Designing a minibinder against an AMIN-like domain

How can a small helical protein grip a surface of strands and loops where charged groups, aromatic rings and exposed backbone lie side by side? Polar groups that give up their water need new partners, while nonpolar surfaces need a close fit. That was the problem for a 66-residue minibinder aimed at an AMIN-like domain-containing protein from Gammaproteobacteria. All structures and binding effects described here were computed, and none was measured.

Target sequence: MARTRLRTAALAVIVPSALAGCAPGADNEPDHSPQAQAVQSAQAPAWTAGIVDRPQPDAPAATLVAVRTGSHDGFDRTVFEFGERLPGYHVEYIDSPVRKCGSGQVTQMAGDGWLEVRMSPAKTHTREGQSTIAERERTPDLPVLSELELTCDFEGVVTWVFGVESPNRYQVRELSSPPRLVIDIKH

Starting binder sequence: MREMSPEELARFRRYIEKQVKKYEREGEEALKGLSEQEARLYRRMVEAYAEGEEEIAQYLYRRLQR

Here is the predicted structure of the unmutated complex.
């Protein structure tokens, strides 16, 4: 549900410092509670080595605005951040060789397995054609995630492929505010 | 990756059971003749199967066939 209202709340200028110190009244918003206990998210998705597929063929294209990676206790995380909404997606370990769409050119990627994250409808550029992504390829060299590369940005399809040291199980998680698609690959 | 056919799965299961026994018996000698990459894939495949991660083992098996 990251579609409409997130944009309009961008200017919630923070009230200047209230002198209330550690006043308990700060918790009068029950929604702050979700961060306290619901954040544990006992409903984390199952770890899988199979396919995760969630199509959204009729949605407007989502703009990918950032890609971040980091290692955590037990997994390597990649976050795809989007401007307004999440796209549909299809995640799957694929065979070699890894190819860019369009040209079909083989791209050499590190790792002993390749996890493909295909996102659609999506794009990595503004209407004026300006790229919204700083890098098309990175080598974070995390415990499992060795490399990631943008292999498609064409006709509403944005695909990233992860080169991994082992084709371990992964999770796919959707977050909001801002819209984010999170891929965790188990250590 | 695409699901294995019944025939392919049968071939995989016969192969992997032999390889697990071979690796237990011979250790690294079982890898003689493999490239460095093939040896890494083989070790991970055998390990995955022993851990009950059959989907991972199937993926690596296909990699080794190529």
């Amino acid at each position: 549900m990251a579609r409409t209202r997130l944009r309009t709340a961008a200017l919630a200028v923070i009230v200047p410092s209230a002198l209330a110190g550690c006043a308990p009244g700060a918790d009068n918003e029950p929604d702050h509670s979700p961060q306290a206990q619901a954040v544990q998210s006992a409903q984390a998705p199952a770890w899988t080595a199979g396919i995760v597929d969630r199509p959204q063929p009729d949605a407007p294209a989502a703009t990918l605005v950032a890609v971040r990676t980091g290692s955590h206790d037990g997994f390597d995380r990649t976050v795809f951040e989007f401007g307004e909404r999440l796209p549909g997606y299809h995640v799957e370990y694929i065979d070699s060789p890894v190819r860019k769409c369009g040209s079909g050119q083989v791209t050499q990627m590190a790792g002993d397995g390749w996890l493909e994250v295909r996102m659609s409808p999506a794009k990595t550029h503004t209407r004026e054609g300006q790229s919204t992504i700083a890098e098309r390829e990175r080598t974070p060299d995390l415990p499992v995630l060795s490399e990631l590369e943008l292999t498609c940005d064409f006709e509403g399809v944005v695909t990233w492929v992860f080169g991994v040291e082992s084709p371990n199980r992964y999770q796919v998680r959707e977050l909001s505010s801002p819209p984010r698609l999170v891929i965790d690959i188990k250590h | 990756m695409r699901e294995m056919s019944p025939e392919e799965l049968a071939r995989f299961r016969r192969y992997i059971e032999k390889q697990v026994k071979k690796y237990e018996r011979e250790g690294e000698e079982a890898l003689k003749g493999l490239s460095e990459q093939e040896a890494r894939l083989y070790r991970r495949m055998v390990e995955a199967y022993a851990e009950g991660e059959e989907e991972i083992a199937q993926y690596l098996y296909r990699r080794l066939q190529r």

In the starting model, binder helix 2 faced the target's Asp112, Ser166 and Asn168, and helix 3 lay across a patch that included the target's Tyr93, Trp114 and Pro167. The binder's N-terminus ran beside the target strand carrying Glu92 and Tyr93. Each design was made from the best binder so far, called the baseline, and was compared with it. Edits always refer to the binder.

1. E53Y replaced a glutamate in the loop before helix 3, where it had rested against the target's Arg169 and formed a salt bridge with it. The edit was predicted to weaken binding greatly, and the starting binder remained the baseline. No reliable bound arrangement emerged, so the tyrosine's contacts were unknown. An aromatic ring can stack on arginine, but here the loss of negative charge, perhaps together with the added bulk, probably outweighed any such benefit.

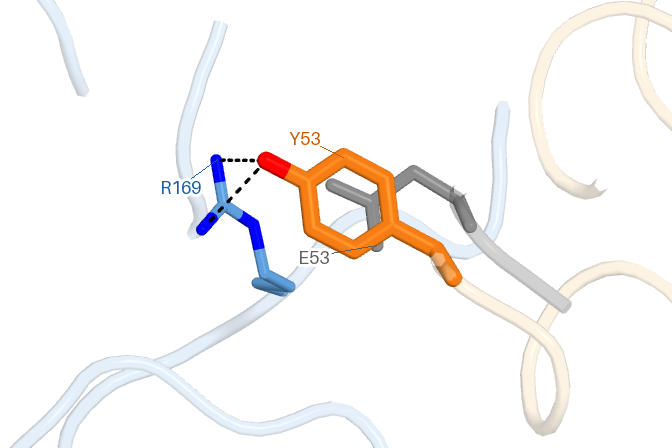
E53Y is shown beside the target's Arg169, with the old side chain in gray, the new one in orange and the target residue in blue. Here and below, any dashes link polar atoms that lie close in one sampled model; the discussion ignores those that don't recur across predictions.

2. Q37R/L41G/E53Q changed two helix 2 positions and the same loop residue. Gln37 had grazed the target's Asp112, Leu41 had packed against it, and Glu53 had paired with the target's Arg169. This combination was predicted to weaken binding and was dropped. Arg37 gained a salt bridge to target Asp112 and a hydrogen bond to the backbone of target Gly111, but Gly41 made no lasting contact, and Gln53 lay against target Arg169 without a charge pair. The losses apparently outweighed the gains, although the separate effects could not be resolved.

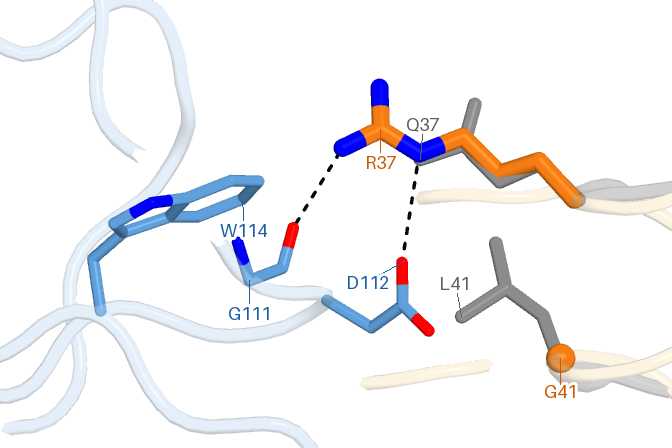
Q37R and L41G are shown with the target's Gly111, Asp112 and Trp114.

3. M1R/I56F/Y59I altered the N-terminus and helix 3. The backbone of Met1 had hydrogen-bonded to target Glu92 and Tyr93, and Ile56 had sat against target Pro167 and Asn168. Tyr59 had nestled among target Tyr93, Gly113 and Pro167 while hydrogen-bonding to the backbone of target Ile94 and Trp114. Predicted binding weakened sharply, leaving the baseline unchanged. The binder could not be placed with confidence. Isoleucine has neither the ring nor the hydroxyl of tyrosine, which made Y59I a plausible cause, but the other edits may have contributed.

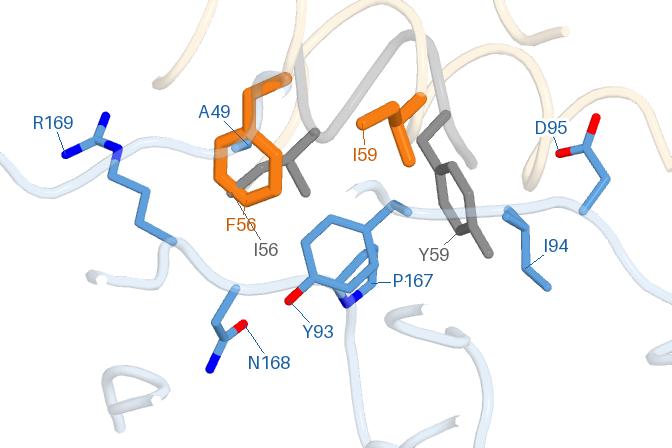
Y59I and I56F are shown among target residues including Tyr93, Ile94, Pro167 and Asn168.

4. R40Y put an aromatic ring in place of the helix 2 arginine that had formed a salt bridge with the target's Asp112. On its own, this edit was predicted to weaken binding severely, and it was discarded. The modelled complex was too uncertain to assign contacts. Tyrosine can donate a hydrogen bond to a carboxylate but offers no positive charge, suggesting that the charge pair helped anchor this helix.

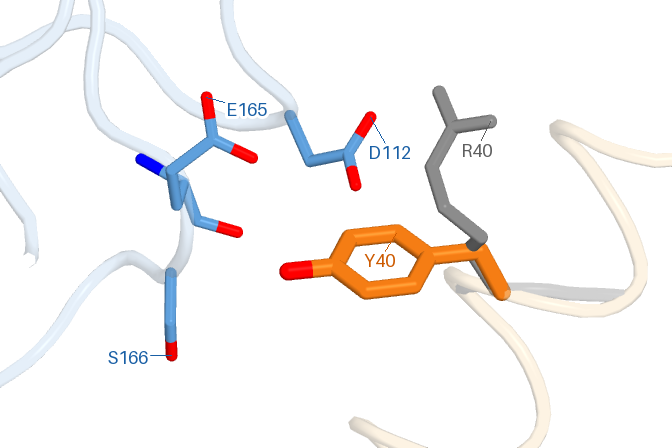
R40Y is shown near the target's Asp112, Glu165 and Ser166.

5. E53Q, this time alone, swapped the carboxylate paired with the target's Arg169 for a neutral amide of similar size. The prediction was weaker binding, so Glu53 stayed. Gln53 only brushed that arginine. Because the shape hardly changed, charge was the likely reason, and the larger penalty for tyrosine may have reflected an additional problem of fit. This edit could also have accounted for at least part of the loss in design 2.

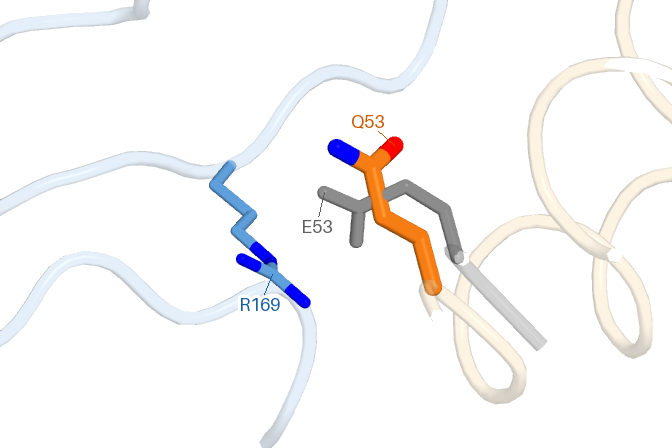
E53Q is shown next to the target's Arg169.

6. M1R/R2Y/Q37D changed the first two residues and one in helix 2. Met1 had bonded through its backbone to target Glu92 and Tyr93, Arg2 had formed a salt bridge with target Asp95, and Gln37 had lightly touched target Asp112. Together the edits were predicted to weaken binding by a wide margin, and none was kept. No dependable complex was available to inspect. Removing a positive charge near one target aspartate and adding a negative charge near another could both have hurt.

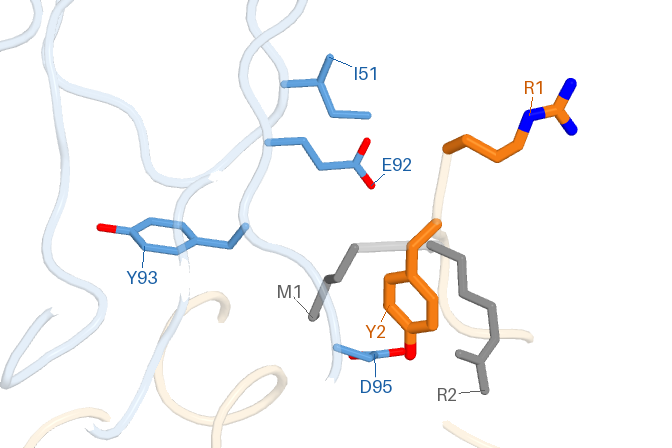
M1R and R2Y are shown with the target's Ile51, Glu92, Tyr93 and Asp95.

7. I16V/L41I/A50E included one interface residue, Leu41, which had leaned on the target's Asp112. Ile16 in helix 1 and Ala50 in helix 2 had made no persistent target contact. The design was predicted to strengthen binding and became the baseline, with all three edits carried forward. Ile41 still packed against target Asp112, while Val16 and Glu50 stayed out of the interface. Elsewhere, binder Gln37 gained a hydrogen bond to target Asp112, and binder Arg44 settled against target Ser166. Helix 2 may have seated better, though no single edit could be credited.

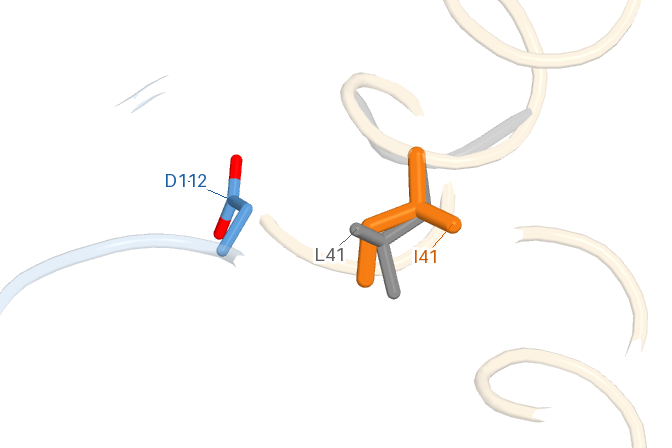
L41I is shown beside the target's Asp112.

8. R2F replaced an arginine in the N-terminal loop that, in the new baseline, only skimmed the target's Glu92. Binding was predicted to weaken, and Arg2 was retained. Phe2 made glancing contact with target Glu92 and Tyr93, while binder Met1 lost its backbone-to-backbone hydrogen bond with that tyrosine. The ring probably disturbed the pairing of the terminus with the target strand and supplied little packing in return.

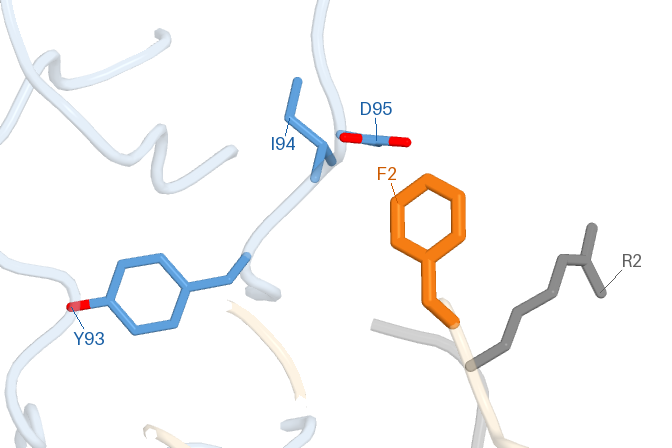
R2F is shown near the target's Tyr93, Ile94 and Asp95.

9. R2Y/Y59S/R63K combined an edit at Arg2, still just touching target Glu92, with two in helix 3. Tyr59 had occupied the patch formed by target Tyr93, Gly113 and Pro167. Arg63 had packed against target Asp112 and Trp114 and hydrogen-bonded to that aspartate's backbone. A large loss in binding was predicted, so the baseline stood. The binder found no convincing placement. Serine keeps a hydroxyl but is probably too short to reproduce tyrosine's packing and backbone bonds, although its effect was not isolated.

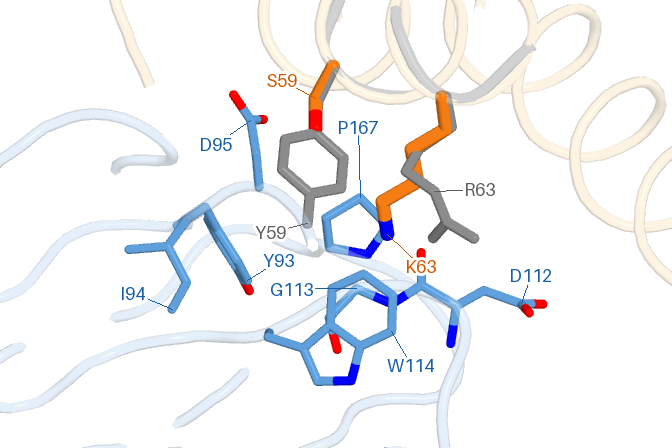
Y59S and R63K are shown among target residues including Tyr93, Asp112, Trp114 and Pro167.

10. R40N/E51S/Y59R replaced the arginine paired with target Asp112, a helix 2 glutamate with no regular target contact, and the tyrosine bonded to the backbone of target Ile94 and Trp114. These edits were predicted to weaken binding greatly and were set aside. New contacts could not be read reliably. Asparagine cannot preserve a salt bridge, and a flexible, charged arginine seemed a poor substitute for a closely packed ring, so either change might have been enough.

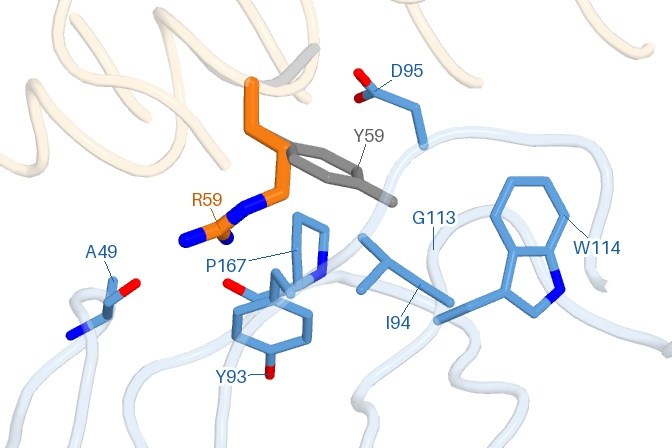
Y59R is shown with target residues including Tyr93, Ile94, Gly113, Trp114 and Pro167.

11. R14A/E55D/R63F edited helices 1 and 3. Arg14 had no stable target contact, whereas Glu55 had touched target Ala49 and formed a salt bridge with target Arg169. Arg63 had lain against target Asp112 and Trp114, bonding to the backbone of the former. This design was predicted to strengthen binding greatly, and all three edits entered the baseline. The shorter Asp55 kept the salt bridge, and Phe63 packed against target Trp114. Binder Met1 and Ile56 now reached target Ala49, and binder Gln37 bonded to the backbone of target Gly111. Meanwhile, binder Arg44, Glu53 and Ile56 lost their packing against target Ser166, Arg169 and Pro167, respectively. Such scattered changes suggested that the interface had shifted into a better fit, without revealing which edit was responsible.

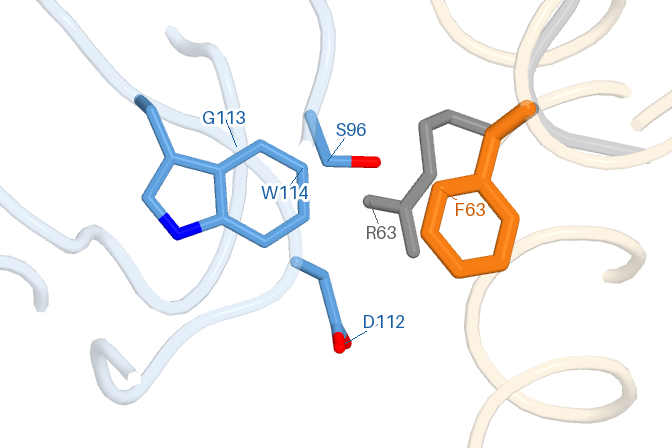
R63F is shown with the target's Ser96, Asp112, Gly113 and Trp114.

12. I41N/R44F/F63V changed three interface residues. Ile41 had packed against target Asp112, Arg44 had hydrogen-bonded to target Ser166 and Asn168, and Phe63 had rested on target Trp114. Much weaker binding was predicted, and the design went no further. With no trustworthy bound structure, the cause remained open. Phenylalanine cannot supply arginine's side-chain hydrogen bonds, and the other two edits probably reduced nonpolar packing.

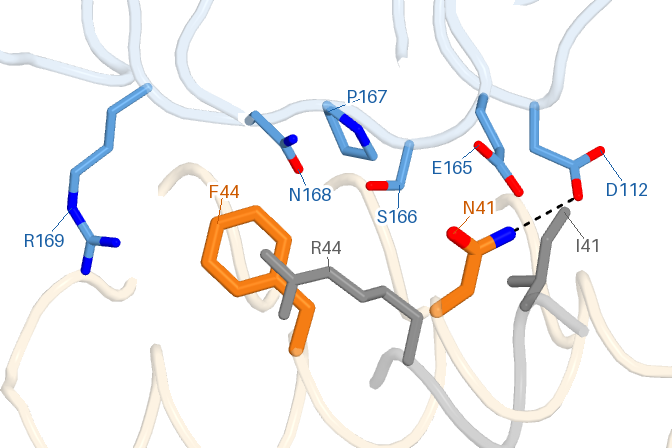
R44F and I41N are shown near target residues including Asp112, Ser166 and Asn168.

13. R40L placed an aliphatic side chain where arginine had paired with the target's Asp112. It was predicted to weaken binding sharply, so Arg40 stayed. The model gave no clear position for the binder. Leucine and tyrosine differ considerably in shape, yet each carried a large penalty as a lone edit, which pointed to a need for arginine's positive charge and reach.

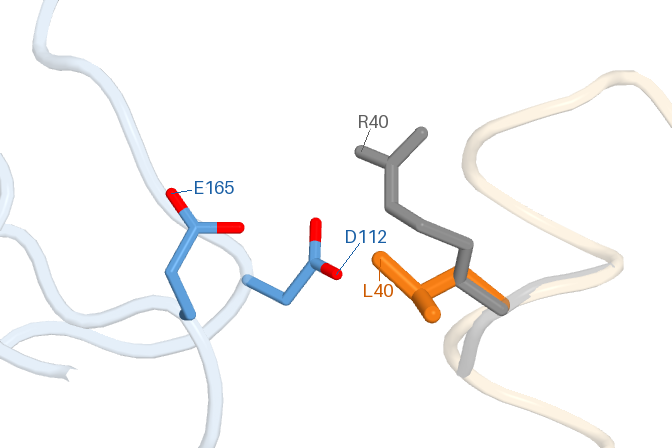
R40L is shown with the target's Asp112 and Glu165.

14. F63Q exchanged the helix 3 ring lying on the target's Trp114 for a polar amide. The edit was predicted to strengthen binding and was carried into the baseline. Gln63 still packed against that tryptophan and added hydrogen bonds to target Asp95 and the backbone of target Ser96. Glutamine likely suited this spot because it could serve both the ring and its polar neighbours. Binder Arg40 also gained packing against target Asp112, while binder Met1 lost contact with target Ala49. Binder Glu53 lost its salt bridge to target Arg169, suggesting that this pair mattered less than it had at the start.

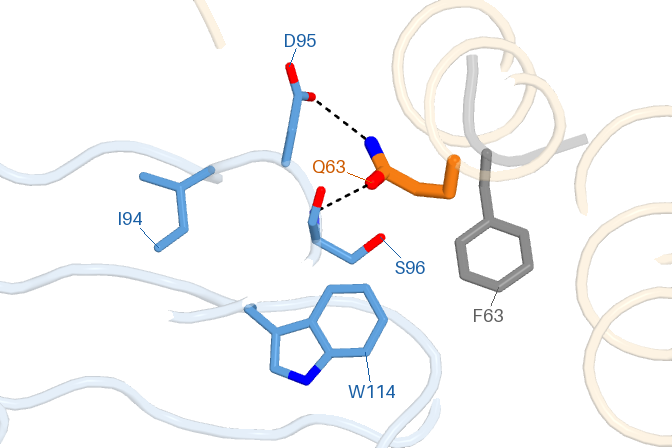
F63Q is shown with the target's Ile94, Asp95, Ser96 and Trp114.

15. Q37E converted a helix 2 amide into a carboxylate. Gln37 had hydrogen-bonded to target Asp112 and the backbone of target Gly111. Predicted binding weakened, and the edit was not kept. Glu37 lost those bonds and brought a negative charge close to the target aspartate. An ionized glutamate side chain cannot donate hydrogen bonds, so the missing donor and charge repulsion probably acted together.

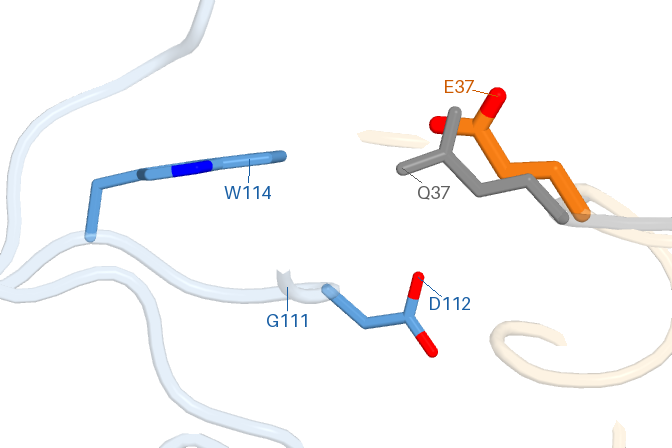
Q37E is shown beside the target's Gly111, Asp112 and Trp114.

The best binder overall was design 14, which carried R14A/I16V/L41I/A50E/E55D/R63Q relative to the start. It was predicted to bind far more strongly than the starting binder, and its interface was modelled with confidence.

Final binder sequence: MREMSPEELARFRAYVEKQVKKYEREGEEALKGLSEQEARIYRRMVEAYEEGEEDIAQYLYRQLQR

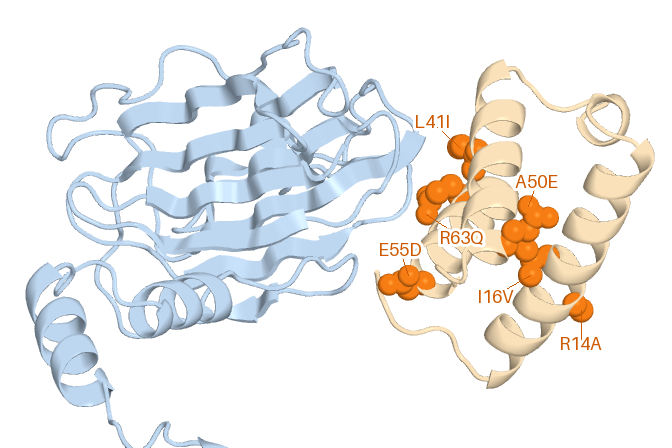
The whole final complex is shown with the target in pale blue, the binder in pale orange and the side chains that differ from the start as orange spheres.

On binder helix 2, the predictions favored surrounding the target's Asp112 with a positive Arg40, a neutral hydrogen-bond donor in Gln37 and an aliphatic Ile41, while Arg44 bonded to target Ser166. On helix 3, they favored Gln63 over phenylalanine, probably because it combined packing on target Trp114 with polar bonds. Binder Tyr59 appeared to need both its ring and its hydroxyl, although it was only ever replaced alongside other edits. Binder Ile56 and Leu60 supplied nonpolar packing, and binder Asp55 and Arg62 formed salt bridges with target Arg169 and Asp95, respectively. At the N-terminus, the preferred arrangement kept the binder backbone bonded to target Glu92 and Tyr93.

The predictions argued against an uncharged residue at binder position 40, an acid at 37 and an aromatic ring at 2. They also favored keeping the acid at binder position 53, at least in the starting interface.